# Designing a nanobody against KaiB

The target is the bacterial circadian clock protein KaiB: MQSQEKFRLKLYVTDHTLRSRQALVQLQRLCEEQFPNLYELEVVDVLEHPAEARAQRILATPTVVRELPHPIRRIIGDLADVDKVLAGLALHPETKDRGK

The starting nanobody, numbered sequentially like the target, is: EVQLAESGGGLVEPGGSLRLSCAASGRISGLGSAGWGRQAPGKQRELVATITSSGTTNYVDSVKGRFTISRDNAKNTVYLQMNSLKPEDTAVYYCNAVARTRSRLFPLSWGQGTQVTVSS

Modelled complex:
Amino acid sequence: MQSQEKFRLKLYVTDHTLRSRQALVQLQRLCEEQFPNLYELEVVDVLEHPAEARAQRILATPTVVRELPHPIRRIIGDLADVDKVLAGLALHPETKDRGK
Amino acid sequence: EVQLAESGGGLVEPGGSLRLSCAASGRISGLGSAGWGRQAPGKQRELVATITSSGTTNYVDSVKGRFTISRDNAKNTVYLQMNSLKPEDTAVYYCNAVARTRSRLFPLSWGQGTQVTVSS
Repeated sequence: MQSQEKFRLKLYVTDHTLRSRQALVQLQRLCEEQFPNLYELEVVDVLEHPAEARAQRILATPTVVRELPHPIRRIIGDLADVDKVLAGLALHPETKDRGK
Repeated sequence: EVQLAESGGGLVEPGGSLRLSCAASGRISGLGSAGWGRQAPGKQRELVATITSSGTTNYVDSVKGRFTISRDNAKNTVYLQMNSLKPEDTAVYYCNAVARTRSRLFPLSWGQGTQVTVSS
């Protein structure tokens, strides 16, 4: 999928505790800094949507799922390490043109 | 486009009180969960209080019993009542929230923050 389509991310969290809010803030900051206008981020509270969490096989929170582009990628746990998150979700800062 | 705006900061003596407000502007069905964080000079931003859409609250130990987070869903506004303020509470305070649009939740960008200064 090319530059006109956005990465689609879902962040699965529980109860929106301080830990869950931290994960959201870290992911939002990463996306805004590295992929401005190139992503959509939705938050799913697994307590509000247990059937979706089960169907998506969410085993732990926080979990980030990249739904687009295919194939689906996910990372579980601590989102503070930007390089680990980028690698685990196969996300690249901008297109190659930015990196030149 | 929906934005958060923090207000209510100021200069206060130790032991004093301030009430911060965070209003969401723009077209949304309402706020989901929200929270307040703070960032002191040279330090990382830390969350200090959170509130769920149903009103359940959580606090870090350093502010328990002194800070109270609350919400007014009709105004899409979140508040932080800060009592018994200490010099170590000095920071820029930022709110965060998710917005509900139909059945979806999406995060709002942090606002500009509001400065709280506690000094003798």

All structures and effects of sequence changes described here are computed predictions, not measurements.

## L105I and L108W

Problem: I only have budget for variants that improve binding. Do the binder replacements L105I and L108W qualify?

Solution: They don't; predicted binding falls sharply. In CDR3, L105 rests against target V43 and shares a backbone hydrogen bond with it, while L108 makes a backbone hydrogen bond to target Q28. The variant cannot be placed reliably on KaiB. Branching at 105 or bulk at 108 may disturb the loop, and the starting design remains the running best.

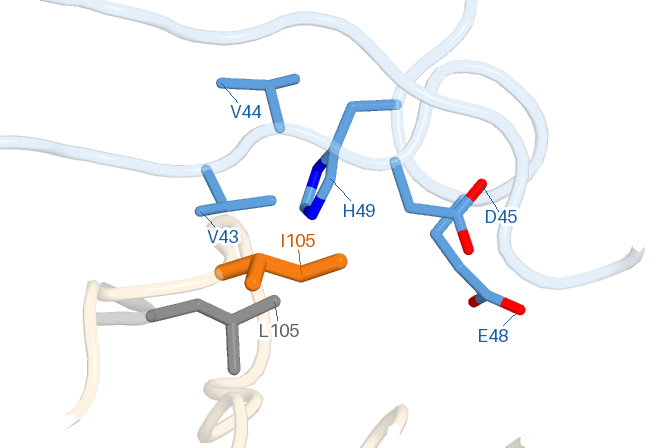
L105I near target V43, V44, D45, E48 and H49, with the old side chain gray, the new one orange and target residues blue. Throughout, dashed lines are the polar contacts of just the one model drawn; the text counts only contacts that most of the models share.

## N58D and L105D

Problem: If we make N58D and L105D, do we lose affinity?

Solution: No, we are predicted to gain it, and this becomes the running best. In CDR2, N58 only grazes target T17, whereas D58 lies against target L18. D105 keeps the backbone bond to target V43, despite bringing a negative charge close to target E48. Binder S33 and N96 also add contacts with target R21, and binder S53 bonds to target E48. Neither replacement can be credited alone.

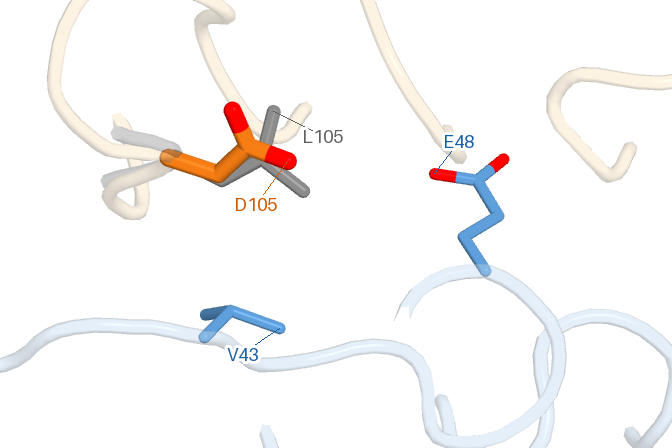
L105D beside target V43 and E48.

## S33R and L108D

Problem: Would you expect S33R and L108D to destabilise the complex?

Solution: Yes, it is predicted to be severely destabilised, so both are dropped. S33, in CDR1, hydrogen-bonds to target R21, and L108 supplies the backbone bond to target Q28. No dependable binding arrangement emerges for the variant. An arginine at 33 could crowd and repel target R21, although the new charge at 108 may also contribute.

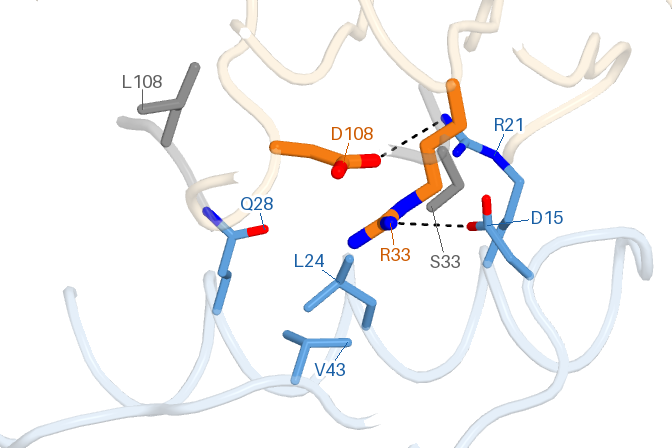
S33R and L108D with target D15, R21, L24, Q28 and V43.

## V98G, R104N, D105S and S109H

Problem: Could you tell me whether V98G, R104N, D105S and S109H, all in CDR3, are likely to hurt the interaction?

Solution: Yes, they are predicted to hurt it, and none is kept. Glycine at 98 gives up valine's contact with target V43. R104 lies against target E42, which N104 hardly reaches. S105 loses the backbone bond to target V43 and only brushes E42, while H109 loses a faint contact with target Q28. Binder P107 also leaves target L24 and Q28. New contacts with target T17, L18 and L24 apparently cannot compensate for the loosened loop.

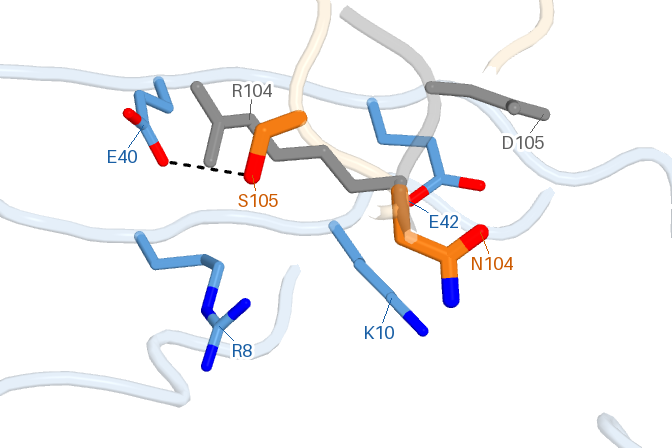
D105S and R104N near target R8, K10, E40 and E42, with the old binder laid onto the new pose.

## N96D, A97I, D105V and L108R

Problem: Would N96D, A97I, D105V and L108R tighten or loosen the grip on the target?

Solution: Loosen it greatly, according to the prediction, so the running best stands. In CDR3, N96 hydrogen-bonds to target R21, A97 skims the same residue, and D105 and L108 make the backbone bonds to target V43 and Q28. With these supports altered together, the model finds no convincing complex, and the cause cannot be traced to one replacement.

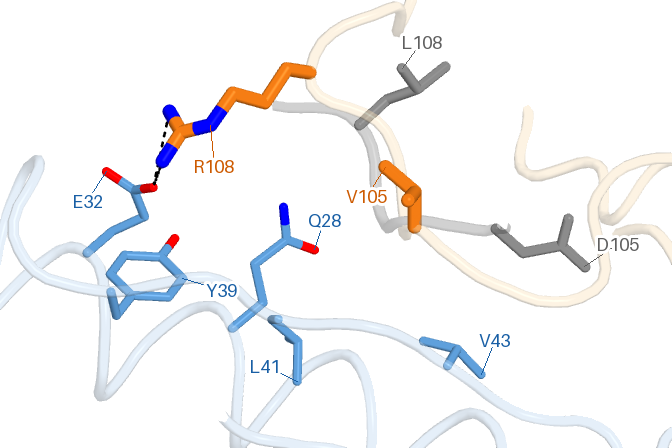
D105V and L108R with target Q28, E32, Y39, L41 and V43.

## R100D and P107N

Problem: Would R100D and P107N be a step backward for this binder?

Solution: Yes, predicted binding worsens, and the pair is discarded. In CDR3, R100 forms a salt bridge with target E48, and P107 nestles against target L24, Q28 and L41. Neither new residue holds a lasting contact, and binder D105 loses its backbone bond to target V43. Aspartate plausibly has the wrong charge for its surroundings, while polar asparagine is a poor substitute for a nonpolar ring among leucines.

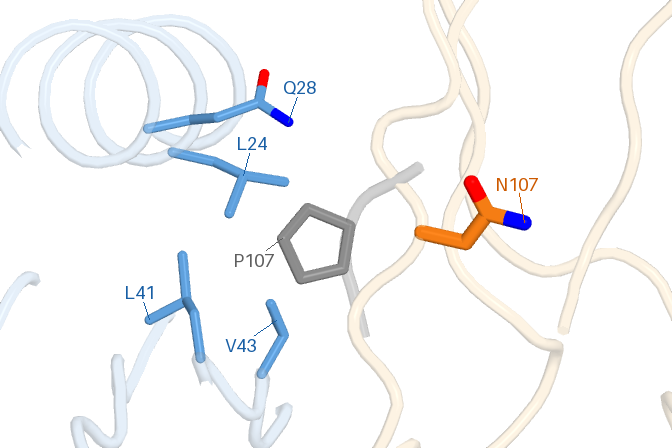
P107N with target L24, Q28, L41 and V43.

## G32I

Problem: My budget covers only variants that improve binding. Does G32I qualify?

Solution: It qualifies; predicted binding goes up, giving a new running best. G32, in CDR1, has no side chain and no stable contact, whereas I32 leans on target H16. Binder A34 gains a backbone bond to target R21, while binder S53 loses its bond to target E48. The gain probably comes from giving the histidine ring a nonpolar surface to rest against.

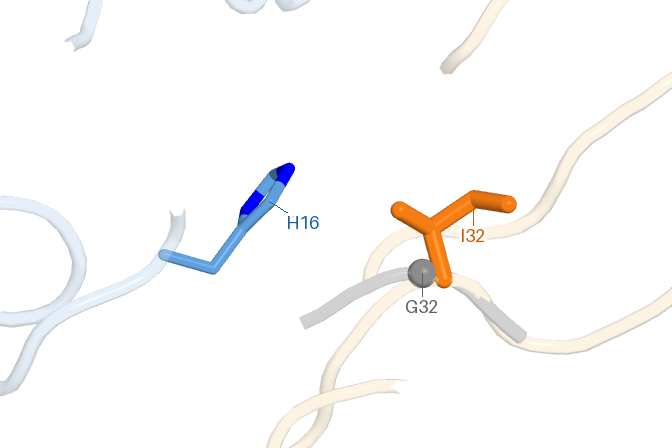
G32I beside target H16.

## R104K

Problem: If we make R104K, do we lose affinity?

Solution: No, predicted affinity is about the same, and the running best keeps its arginine. R104 lies along target E42 and forms a salt bridge with it. K104 preserves the packing but loses the bridge and approaches the like-charged target R8. The backbone bond from binder A34 to target R21 also disappears. A long, positive side chain seems sufficient here, even without that salt bridge.

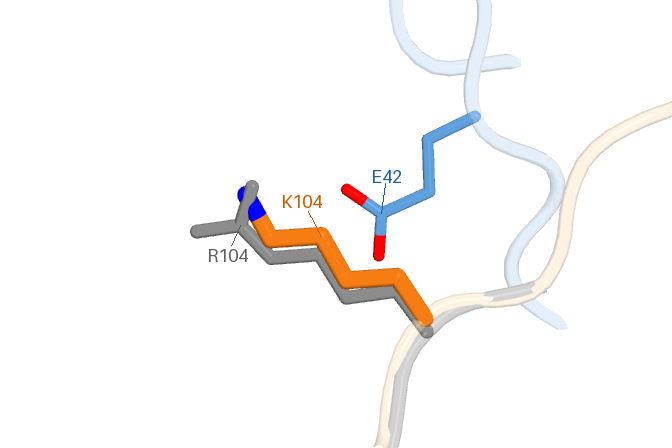
R104K beside target E42.

## R100Y and P107G

Problem: Would you expect R100Y and P107G to destabilise the complex?

Solution: Yes, the prediction is a far less stable complex, and neither is kept. Tyrosine cannot reproduce the salt bridge from R100 to target E48. Glycine removes the ring that P107 sets against target L24, Q28, L41 and V43, and probably makes the loop floppier. The variant has no trustworthy placement. These positions again change together, so their separate importance is unresolved.

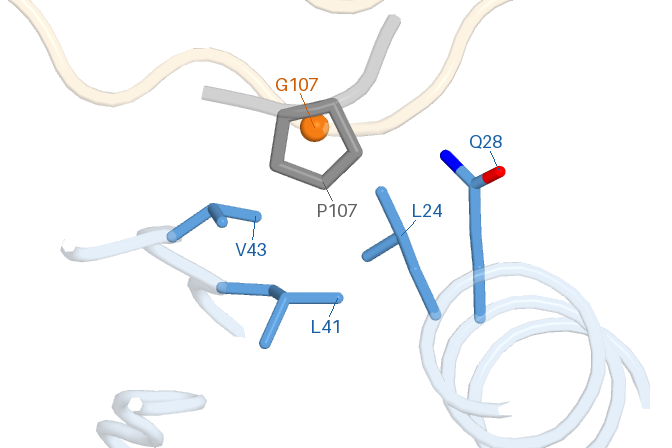
P107G with target L24, Q28, L41 and V43.

## N96D and D105E

Problem: Could you let me know whether N96D and D105E are likely to hurt the interaction?

Solution: Yes, the model expects them to hurt it, and both are set aside. D96 trades asparagine's hydrogen bond with target R21 for packing and a salt bridge. E105 retains the backbone bond to target V43 and no longer puts its charge near target E48. Binder A34 loses its bond to target R21, but that also happens harmlessly with R104K. These mostly attractive contacts do not explain the decline.

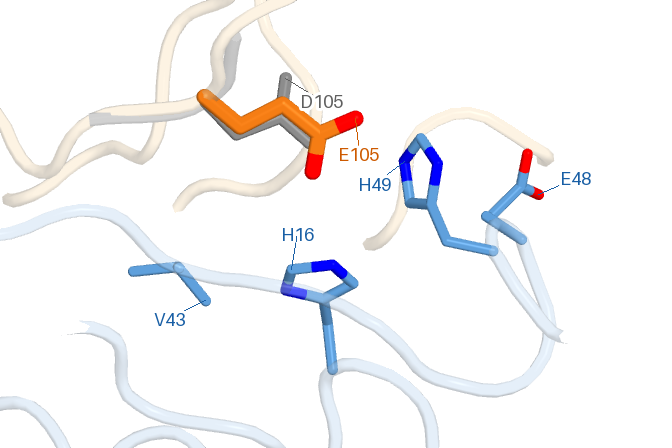
D105E with target H16, V43, E48 and H49.

## G30S

Problem: Would G30S tighten or loosen the grip on the target?

Solution: Neither, by prediction, so the running best is unchanged. This CDR1 position makes no persistent contact with KaiB as glycine or as serine. The backbone bond from binder A34 to target R21 vanishes again without a clear cost, suggesting that it matters little.

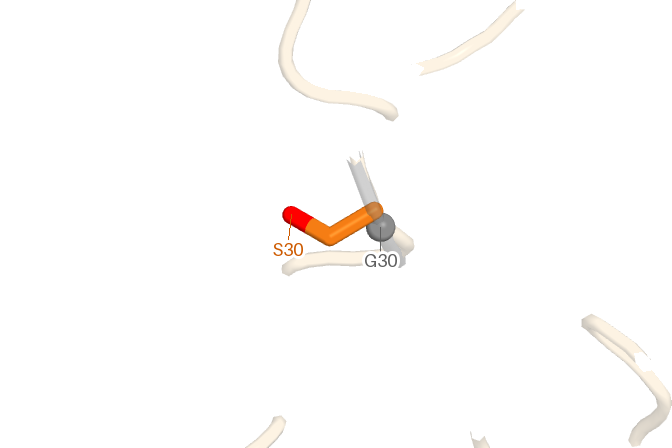
G30S, with no target residue close enough to be drawn.

## N96Q, V98T, P107L and S109T

Problem: Would N96Q, V98T, P107L and S109T be a step backward?

Solution: Yes, predicted binding is much worse, and all are rejected. Beforehand, N96 bonds to target R21, V98 touches target V43, P107 covers the patch around target L24 and L41, and S109 grazes target Q28. Afterwards, no credible complex is predicted. Leucine keeps position 107 nonpolar, so proline's shape may matter too, though the accompanying replacements leave that uncertain.

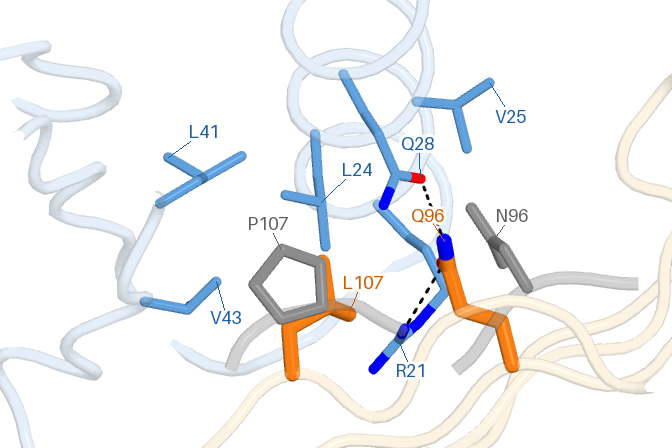
P107L and N96Q with target R21, L24, V25, Q28, L41 and V43.

## T101K and S103G

Problem: I can only pay for variants that improve binding. Do T101K and S103G qualify?

Solution: They qualify; predicted binding rises, and the variant becomes the running best. Neither CDR3 position has a consistent contact with KaiB before or after, so the contacts offer no explanation. Glycine might ease a turn in the loop, or lysine might suit the acidic target surface nearby.

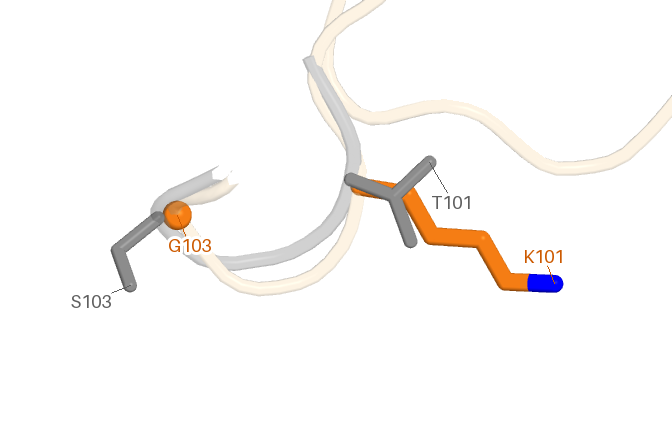
S103G and T101K, with no target residue close enough to be drawn.

## I28L, A34V, A99E and F106Y

Problem: If we make I28L, A34V, A99E and F106Y, do we lose affinity?

Solution: No, the model predicts a gain, and all are carried into the running best. Binder positions 28 in CDR1 and 99 in CDR3 stay out of steady contact. V34 brushes target R21 as alanine did, and Y106 rests on target E42 as phenylalanine did. Meanwhile, binder S33 leaves target H16 and packs against R21, and framework L47 gains contact with target L18 and a backbone bond to Q22. The benefit may come from this reseating, with no single replacement shown to be responsible.

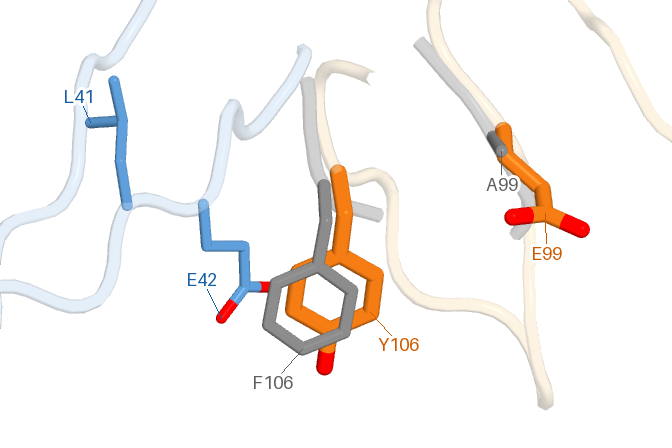
F106Y and A99E with target L41 and E42.

## N96S

Problem: Would you expect N96S to destabilise the complex?

Solution: No, predicted stability stays about the same, and the running best retains N96. Serine hydrogen-bonds to target R21 just as asparagine does. Either small, neutral, polar side chain therefore seems able to partner this arginine.

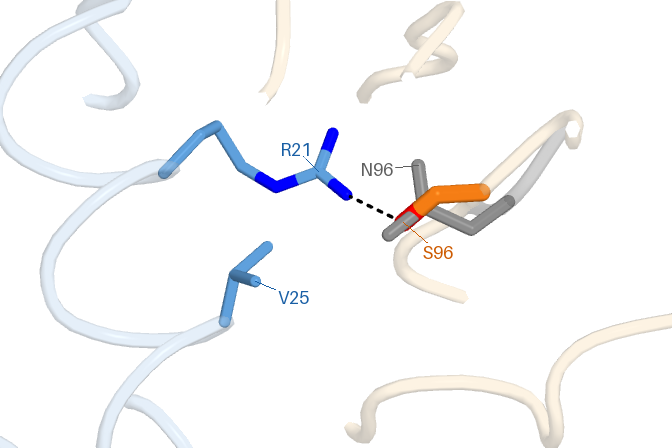
N96S with target R21 and V25.

## D105I

Problem: Could you tell me whether D105I is likely to hurt the interaction?

Solution: Yes, it is predicted to hurt it badly, so D105 stays. The aspartate hydrogen-bonds to target H16 and both touches and pairs backbones with target V43, while sitting near the like-charged target E48. With isoleucine, the binder shifts and position 105 lands against target Q28 and E32. Binder R100 loses target E48, and binder L47 loses its hold on target Q22 and V25. New bonds, including a salt bridge from binder R104 to target E32, do not make up for this. Since leucine supports the original backbone pairing, the trouble may be isoleucine's branching next to the backbone rather than its nonpolar character.

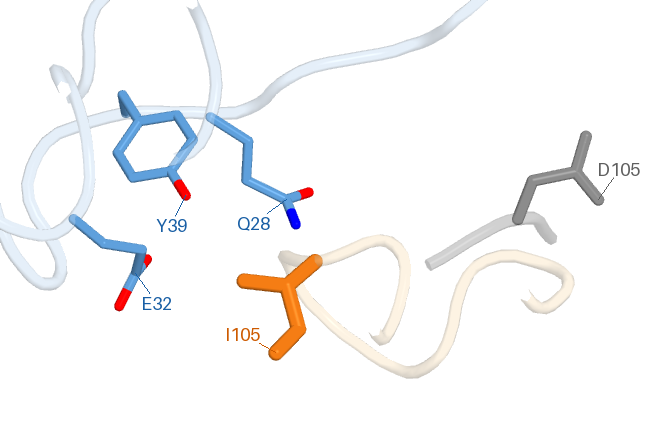
D105I near target Q28, E32 and Y39, with the old binder laid onto the new pose.

## S109A

Problem: Would S109A tighten or loosen the grip on the target?

Solution: Neither; the predicted grip is essentially unchanged, and the running best keeps S109. Serine and alanine both just skim target Q28, so the hydroxyl appears to contribute little.

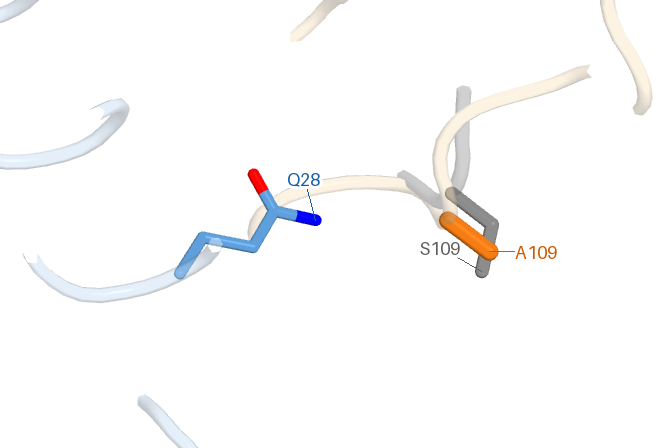
S109A beside target Q28.

## The overall best design

The best design carries I28L, G32I, A34V, N58D, A99E, T101K, S103G, L105D and F106Y. It has a confidently modelled interface and is predicted to bind far better than the start.

Its sequence is: EVQLAESGGGLVEPGGSLRLSCAASGRLSGLISVGWGRQAPGKQRELVATITSSGTTDYVDSVKGRFTISRDNAKNTVYLQMNSLKPEDTAVYYCNAVERKRGRDYPLSWGQGTQVTVSS

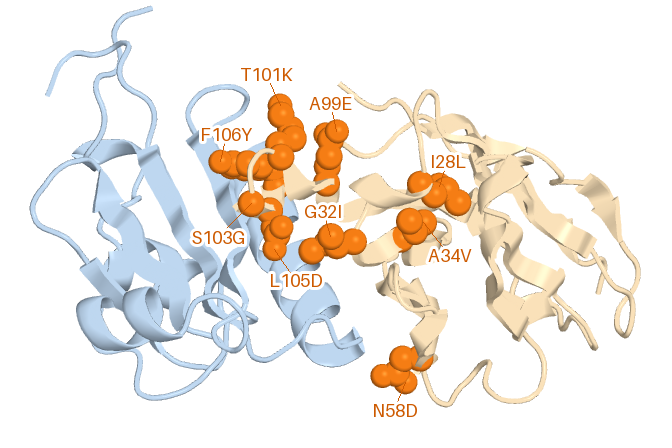
The whole final complex, with the target pale blue, the binder pale orange and side chains that differ from the start as orange spheres.

## What KaiB wants from a binder

The predictions favor a CDR3 that pairs its backbone with target V43 through binder position 105. Aspartate works there and leucine is tolerated, while isoleucine is best avoided. They also favor keeping P107 against target L24, Q28 and L41, and L108 with its backbone bond to target Q28. Every variant that changes either fares worse, though always alongside other replacements.

Near target E48 and E42, the favored side chains are long and positive: arginine at binder 100, and arginine or lysine at 104, with an aromatic ring at 106. Around target R21, the predictions favor small, neutral hydrogen-bond partners, namely serine at binder 33 and asparagine or serine at 96. Variants with a charge at either position do worse, even when a salt bridge forms.

Nonpolar packing completes the modelled interface, with binder I32 on target H16, V98 on target R21, L47 along target L18 to V25, and W110 on target V25. Binder D58 also rests on target L18. Binder positions 30 and 109 tolerate small substitutions, but the predictions argue against disturbing several of CDR3's contacting residues at once.